The binder covers a largely helical face of GD24865, a protein from Neoptera. Alanines, isoleucines and a tyrosine form a nonpolar stretch there, bordered by polar and charged side chains. All structures and binding effects described here come from computation, not measurement.

Target sequence: MPYGHTGVEMLLDRGNKHTYIQCIHQKLYHLTQGDYEEFASIVVAARAAFQITPEGNAQFKDWLQSIKRSKSCKKELWSQINAALQSNSK

Starting design, an 88-residue minibinder: DDDSDDSDDDSDILALVAKVVYLMQMVFEVIFGGSDGPEEVIKEIKRVIKIVKKKLSKNPNSRLLRKLLRVAKILLRIIQKDIKKRQQ

Predicted structure:
């Protein structure tokens, strides 16, 4: 099954309504500060998944920028995402 | 046919990668989508962890298997922490 690269692309939303991009937009609007840590943990998990493939770092950066550019991504949420990524820099 | 000994790790590893990506979607939907069945997702993550650990004992230098294990362990921690938070 050719899911090595395709699996990472499905995380980026190449045609699946339940991709992280759609799910993130749907949830960003309703997130409260109590949810920020869990959301940031999922971003860390996503980075780890993107890093499975050689293209993964660039794909993760593009995906992360799409989150940052969402008008539902508050500055406090973005700060927590960056903090989580720095704490899990491996 | 091809799956007997021919790159057995490669085809199994691709299936595991697809499974881990699928499980990441399921964890996200449990936490944020309100999907039921977190116990089934936990069971699947634990199964993947066992499989990846077994493959790592046979091929400990595999960066891909180590990365898969790391993702699976992160997912398990996230969903278990979410369940514990909900019980409060």
């Amino acid at each position: 099954m050719p899911y090595g690269h395709t699996g990472v692309e499905m995380l980026l939303d190449r045609g699946n309504k339940h991709t992280y991009i759609q799910c993130i937009h749907q949830k960003l609007y309703h997130l409260t500060q109590g949810d920020y840590e869990e959301f940031a943990s999922i971003v860390v998990a996503a980075r780890a998944a993107f890093q499975i493939t050689p293209e993964g770092n660039a794909q993760f950066k593009d995906w992360l920028q799409s989150i940052k550019r969402s008008k539902s991504c508050k500055k406090e949420l973005w700060s927590q995402i960056n903090a989580a990524l720095q704490s899990n820099s491996k | 046919d091809d799956d007997s000994d021919d790159s057995d790790d490669d085809s199994d590893i691709l299936a595991l990668v697809a499974k881990v990506v699928y499980l990441m979607q399921m964890v996200f939907e449990v936490i944020f989508g309100g999907s039921d069945g977190p116990e089934e997702v936990i069971k699947e993550i634990k199964r993947v962890i066992k499989i990846v650990k077994k493959k790592l004992s046979k091929n400990p230098n595999s960066r891909l298997l180590r990365k898969l294990l790391r993702v699976a362990k992160i997912l398990l921690r996230i969903i278990q922490k979410d369940i514990k938070k909900r019980q409060q």

The binder lays its first and third helices across this face. Mutated positions always belong to the binder, and each candidate builds on the best design so far.

## Candidate 1: V21T and L75I

V21, in the first helix, rests against the target's G7 and L11, while L75, in the third, grazes target A45. Once V21T and L75I are made, the binder is predicted to grip more loosely than the starting design. No reliable pose emerges. Threonine may be too polar here, or isoleucine may suit the helix less well.

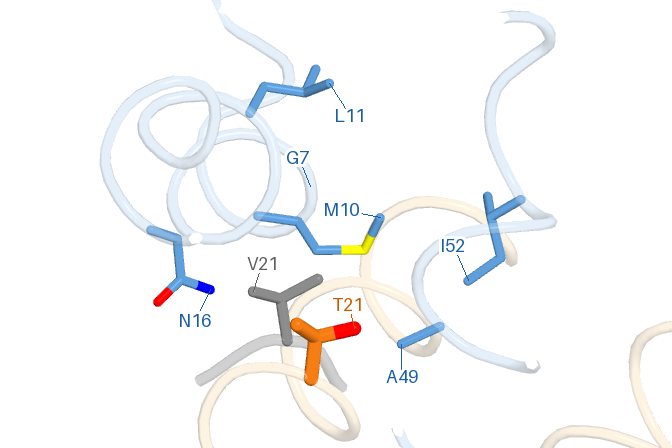
V21T beside target G7, L11 and A49, with the old side chain gray, the new one orange and target residues blue. The close-ups each come from a single predicted structure, whose polar contacts are dashed; the text goes by what most predictions agree on, which may be fewer bonds.

## Candidate 2: R70Y and K81Y

In the third helix, R70 sits near the like-charged R47 of the target, and K81 forms a salt bridge with target E37. With R70Y and K81Y installed, the binder is expected to prove far inferior. Its placement becomes uncertain. Losing the salt bridge could outweigh any relief from repulsion, though either tyrosine might simply fit badly.

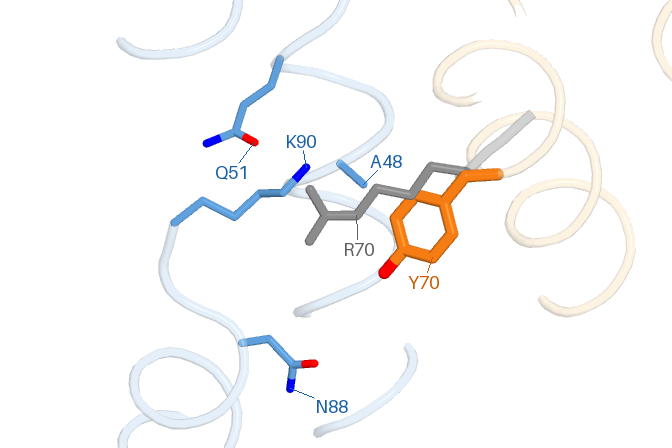
R70Y with target A48 and Q51.

## Candidate 3: V21A and E29I

V21A shrinks the side chain touching target G7 and L11, and E29I replaces a first-helix glutamate with no lasting target contact. The thing to know about this pair is that it weakens the predicted interaction. Without a trustworthy pose, lost nonpolar bulk at 21 is only a plausible explanation.

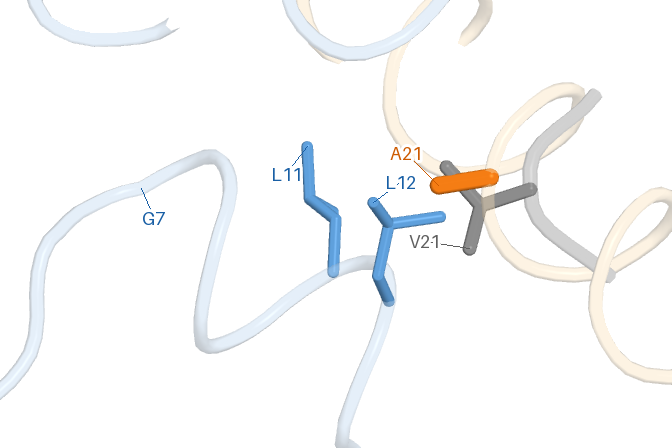
V21A with target G7, L11 and L12.

## Candidate 4: V21Q and M24K

V21Q changes that same valine, while M24K replaces a methionine lying against the target's Y20, A45, A46 and A49. In this binder, the two sharply reduce computed binding. The model finds no convincing arrangement. A lysine would probably be costly to bury on that nonpolar patch, and glutamine adds further polarity nearby.

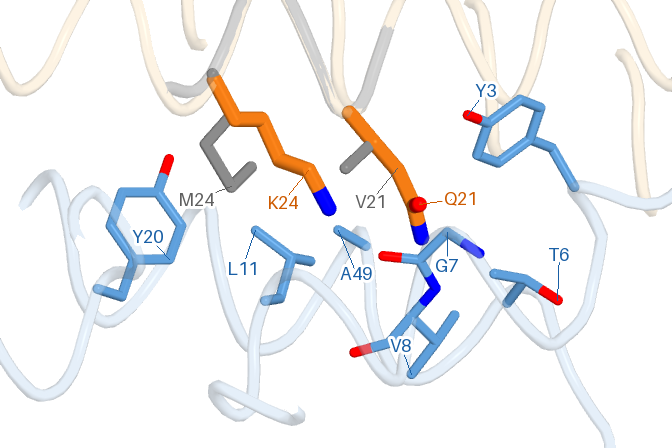
V21Q and M24K, laid onto the earlier design's pose, with target G7, L11, Y20 and A49.

## Candidate 5: V21F

V21F alone replaces the valine beside target G7 and L11. Predicted binding after this mutation is better than that of the starting design, so it is kept. The ring settles against different target residues, N16, K17 and A49, and the binder's L14 picks up target V8. A large nonpolar side chain seems to reach surface that valine cannot.

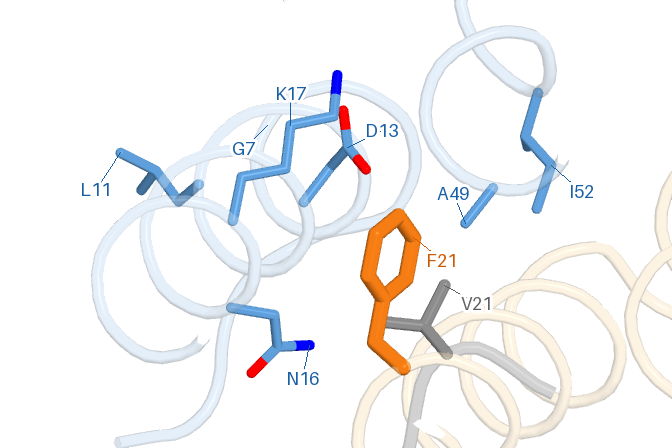
V21F with target L11, N16, K17 and A49.

## Candidate 6: F21Y and M24R

F21Y adds a hydroxyl to the ring touching target N16, K17 and A49, and M24R replaces the methionine over target Y20 and the alanines. Once both are made, the binder is expected to hold on far more loosely than the best design so far. No dependable pose remains. As with lysine, burying a charge at 24 is suspect, although the hydroxyl may contribute.

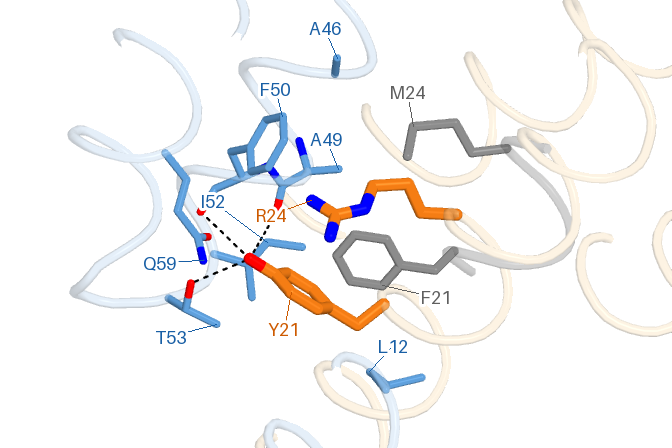
F21Y and M24R with target A46, A49, F50 and I52.

## Candidate 7: D3A and Q25Y

D3 lies in a loop with no persistent target contact, and Q25, in the first helix, brushes target T19 and Y20. With D3A and Q25Y installed, the binder is predicted to be about equivalent, and neither is kept. The new tyrosine leans on target Y20, but the binder's L14 loses target V8, so the changes may offset each other.

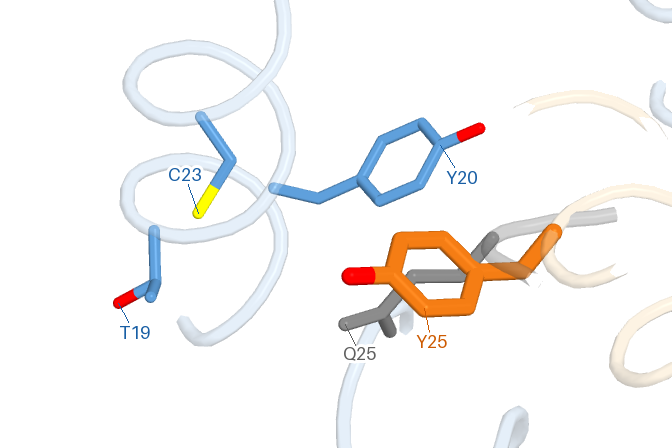
Q25Y with target T19, Y20 and C23.

## Candidate 8: K67F and L68A

In the third helix, K67 hydrogen-bonds to the backbone of target Q51 and lies against Q51 and I52, while L68 just reaches I52. Together, K67F and L68A greatly weaken the modelled interaction. The binder has no clear placement. Phenylalanine cannot donate that hydrogen bond, which may matter, but alanine could also loosen the local packing.

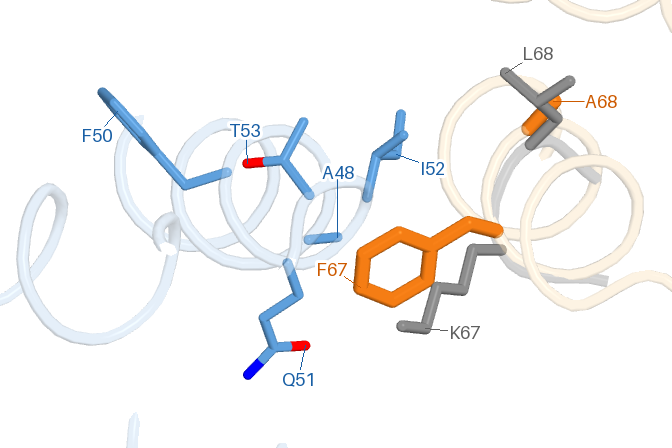
K67F and L68A, laid onto the earlier design's pose, with target Q51, I52 and T53.

## Candidate 9: A18D and M24L

A18, in the first helix, skims target L12 and N16, and M24 covers target Y20, A45, A46 and A49. In this binder, A18D and M24L boost predicted binding, and both are carried forward. D18 hydrogen-bonds with target N16, involving both backbone and side chain. L24 retains Y20, A45 and A46, and the binder's F32 gains target I42. A new polar anchor beside a patch that stays nonpolar may explain the gain, though the two contributions cannot be separated.

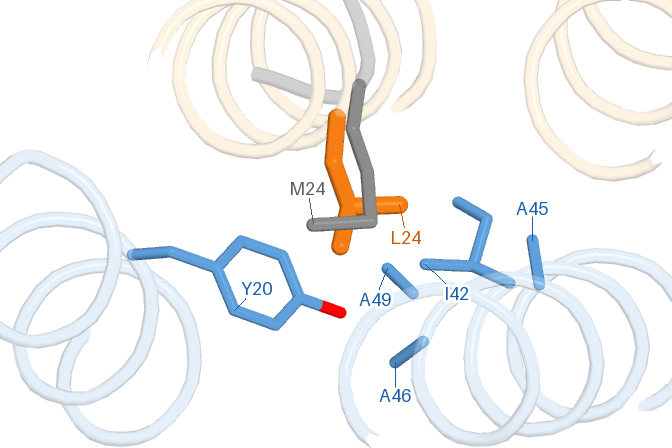
M24L with target Y20, A45, A46 and A49.

## Candidate 10: Q25Y and L68T

Q25 now rests on target Y20 and C23, and L68 on target I52. Computed binding after Q25Y and L68T is better than that of the best design so far, and both stay. Y25 keeps the same partners, T68 only grazes I52, and the binder's F28 and F32 lose target I42. These contacts do not explain the gain. Since Q25Y was part of a neutral pair earlier, the threonine or the changed surroundings may matter.

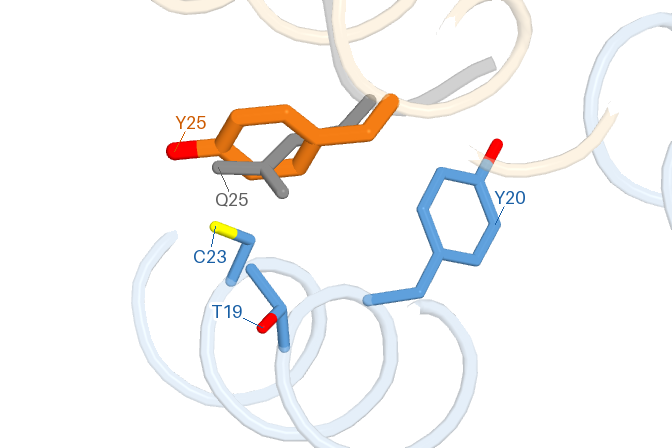
Q25Y with target T19, Y20 and C23.

## Candidate 11: F28A and I31A

In the first helix, F28 lies against target I24, K27 and F39, and I31 lightly touches target E38 and I42. Once F28A and I31A are made, the binder is predicted to grip more tightly, and this becomes the best design so far. A28 makes only glancing contacts, while A31 sits against E38. Elsewhere, the binder's V27 gains target I42, and its D18 and Y22 add contacts with target N16. Removing bulk perhaps lets the whole helix seat more closely.

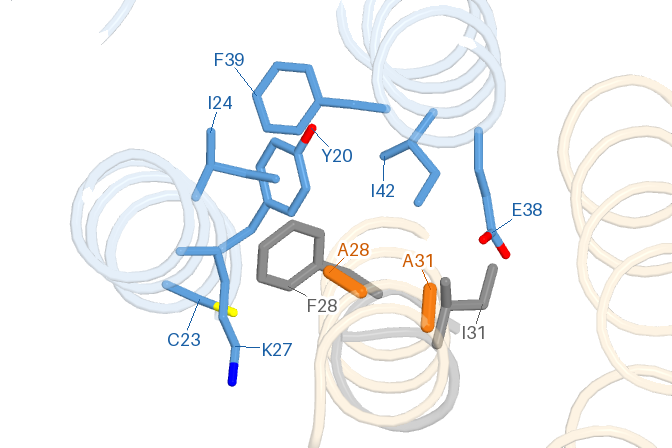
F28A and I31A with target I24, K27, E38, F39 and I42.

## Candidate 12: I13E and K67R

I13, in the first helix, has no regular target partner, while K67 bonds to the backbone of target Q51 and touches I52. With I13E and K67R installed, the binder is expected to prove equivalent, and neither is adopted. E13 stays clear of the target, and arginine reproduces both lysine contacts, which probably explains the tie.

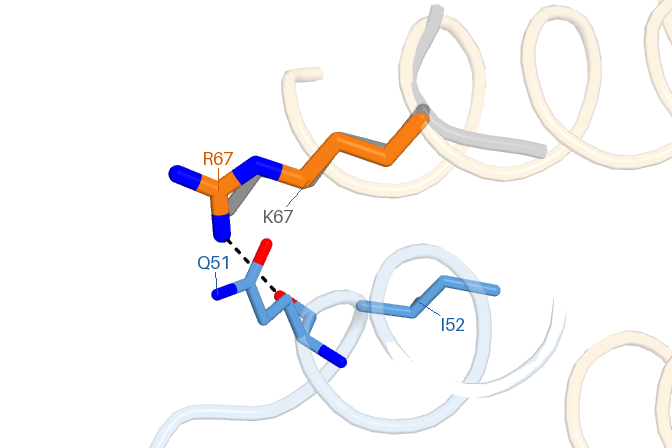
K67R with target Q51 and I52.

## Candidate 13: F21M and Y22K

F21 now touches target N16, K17, Y20, A49 and F50, and its neighbour Y22 rests on N16. The pairing of F21M and Y22K weakens the predicted interaction and is dropped. M21 keeps all those partners except N16, K22 shifts to Y20, and the binder's D18 loses its backbone-mediated bonds to N16. Despite new contacts elsewhere, the hold around N16 thins, suggesting that one or both rings support it.

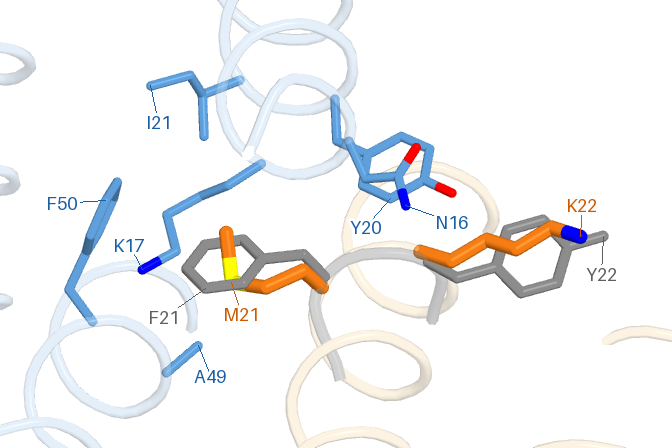
F21M and Y22K with target N16, K17, Y20, A49 and F50.

## Candidate 14: K67R

K67R is now made alone, at the lysine that engages target Q51 and I52. In this binder, it leaves computed binding essentially unchanged, so lysine stays. Arginine again preserves the hydrogen bond and the packing. Either long, positively charged donor appears to serve.

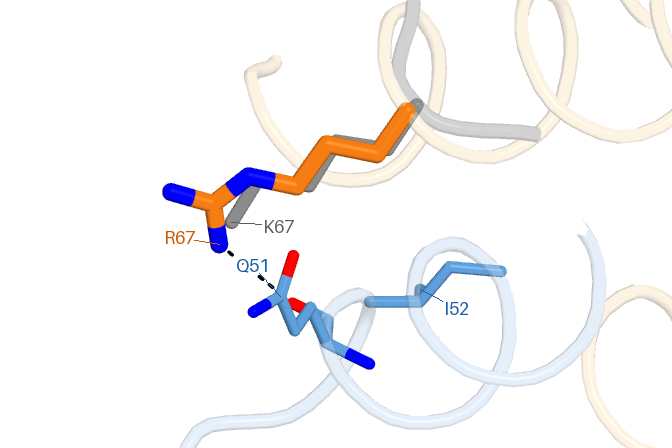
K67R with target Q51 and I52.

## Candidate 15: D18Q and V48L

D18 is hydrogen-bonded to target N16, whereas V48, in the second helix, makes no sustained target contact. Predicted binding after D18Q and V48L is on par with that of the best design so far, and neither is retained. Q18 still bonds to N16, though the backbone-mediated bonds go, and L48 remains off the interface. The binder's F21 and Y22 trade N16 for target I21 and Y20, respectively. Position 18 apparently needs no negative charge.

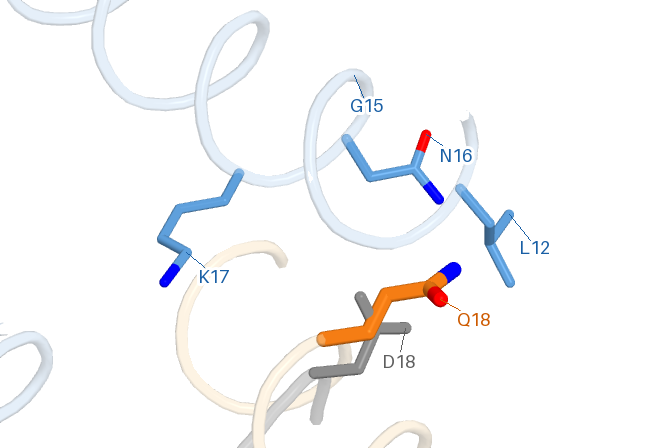
D18Q with target G15, N16 and K17.

## Candidate 16: E29R and F32K

E29 touches target C23 and forms a salt bridge with target K27. F32, further along the first helix, nestles among target K27, L31, D35, E38, F39 and I42. Once E29R and F32K are made, the binder is expected to grip more loosely, and both are discarded. Each new side chain only skims the target, although the binder's A28 gains a backbone hydrogen bond to K27. Losing both salt bridge and ring, while placing positive charges near K27, is the likely cost.

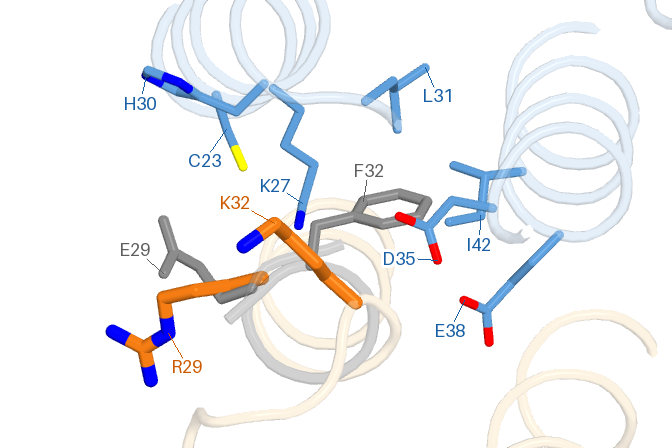
E29R and F32K with target C23, K27, L31, E38 and I42.

## Candidate 17: V17T

V17, in the first helix, lies against target I52. With V17T installed, the binder is predicted to be about equivalent, so valine stays. Threonine only brushes target I52 and T53, suggesting that close nonpolar contact here adds little.

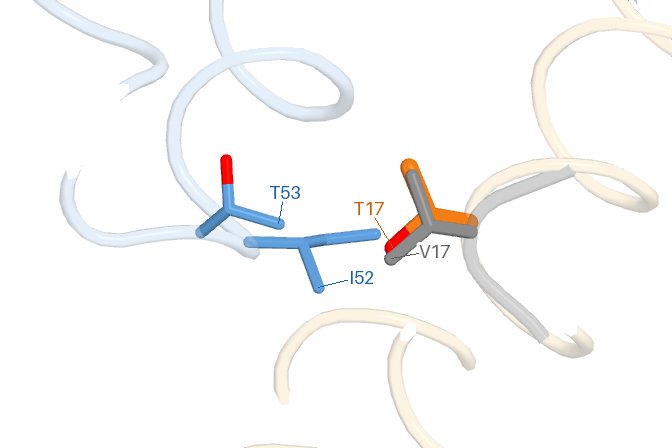
V17T with target I52 and T53.

## What this target wants

The best design overall is candidate 11, carrying A18D, V21F, M24L, Q25Y, F28A, I31A and L68T. It is predicted to bind far better than the start, with a confidently modelled interface.

Final sequence: DDDSDDSDDDSDILALVDKVFYLLYMVAEVAFGGSDGPEEVIKEIKRVIKIVKKKLSKNPNSRLLRKTLRVAKILLRIIQKDIKKRQQ

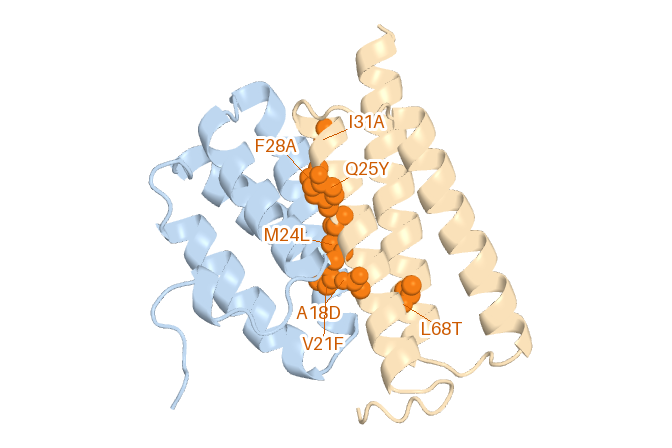
The final complex, with the target pale blue, the binder pale orange and side chains that differ from the start as orange spheres.

The predictions favor a first helix with nonpolar side chains at its main contacts: phenylalanine at 21 against target K17, Y20, A49 and F50, leucine at 24 over Y20, A45 and A46, and phenylalanine at 32 among L31, F39 and I42. Binder Y25 adds packing on target Y20 and C23, while alanines at 28 and 31 do better, as a pair, than bulkier residues. The third helix contributes V71, I74 and I78 along the target's helix from S41 to A49.

Around this core, the favored pattern is polar: aspartate or glutamine at 18 for target N16, lysine or arginine at 67 for the Q51 backbone, and salt bridges from binder E29 and K81 to target K27 and E37. The predictions argue against positive charge at 24, small or polar residues at 21, and replacing F32 or those polar partners with unlike side chains, though each warning comes from paired mutations.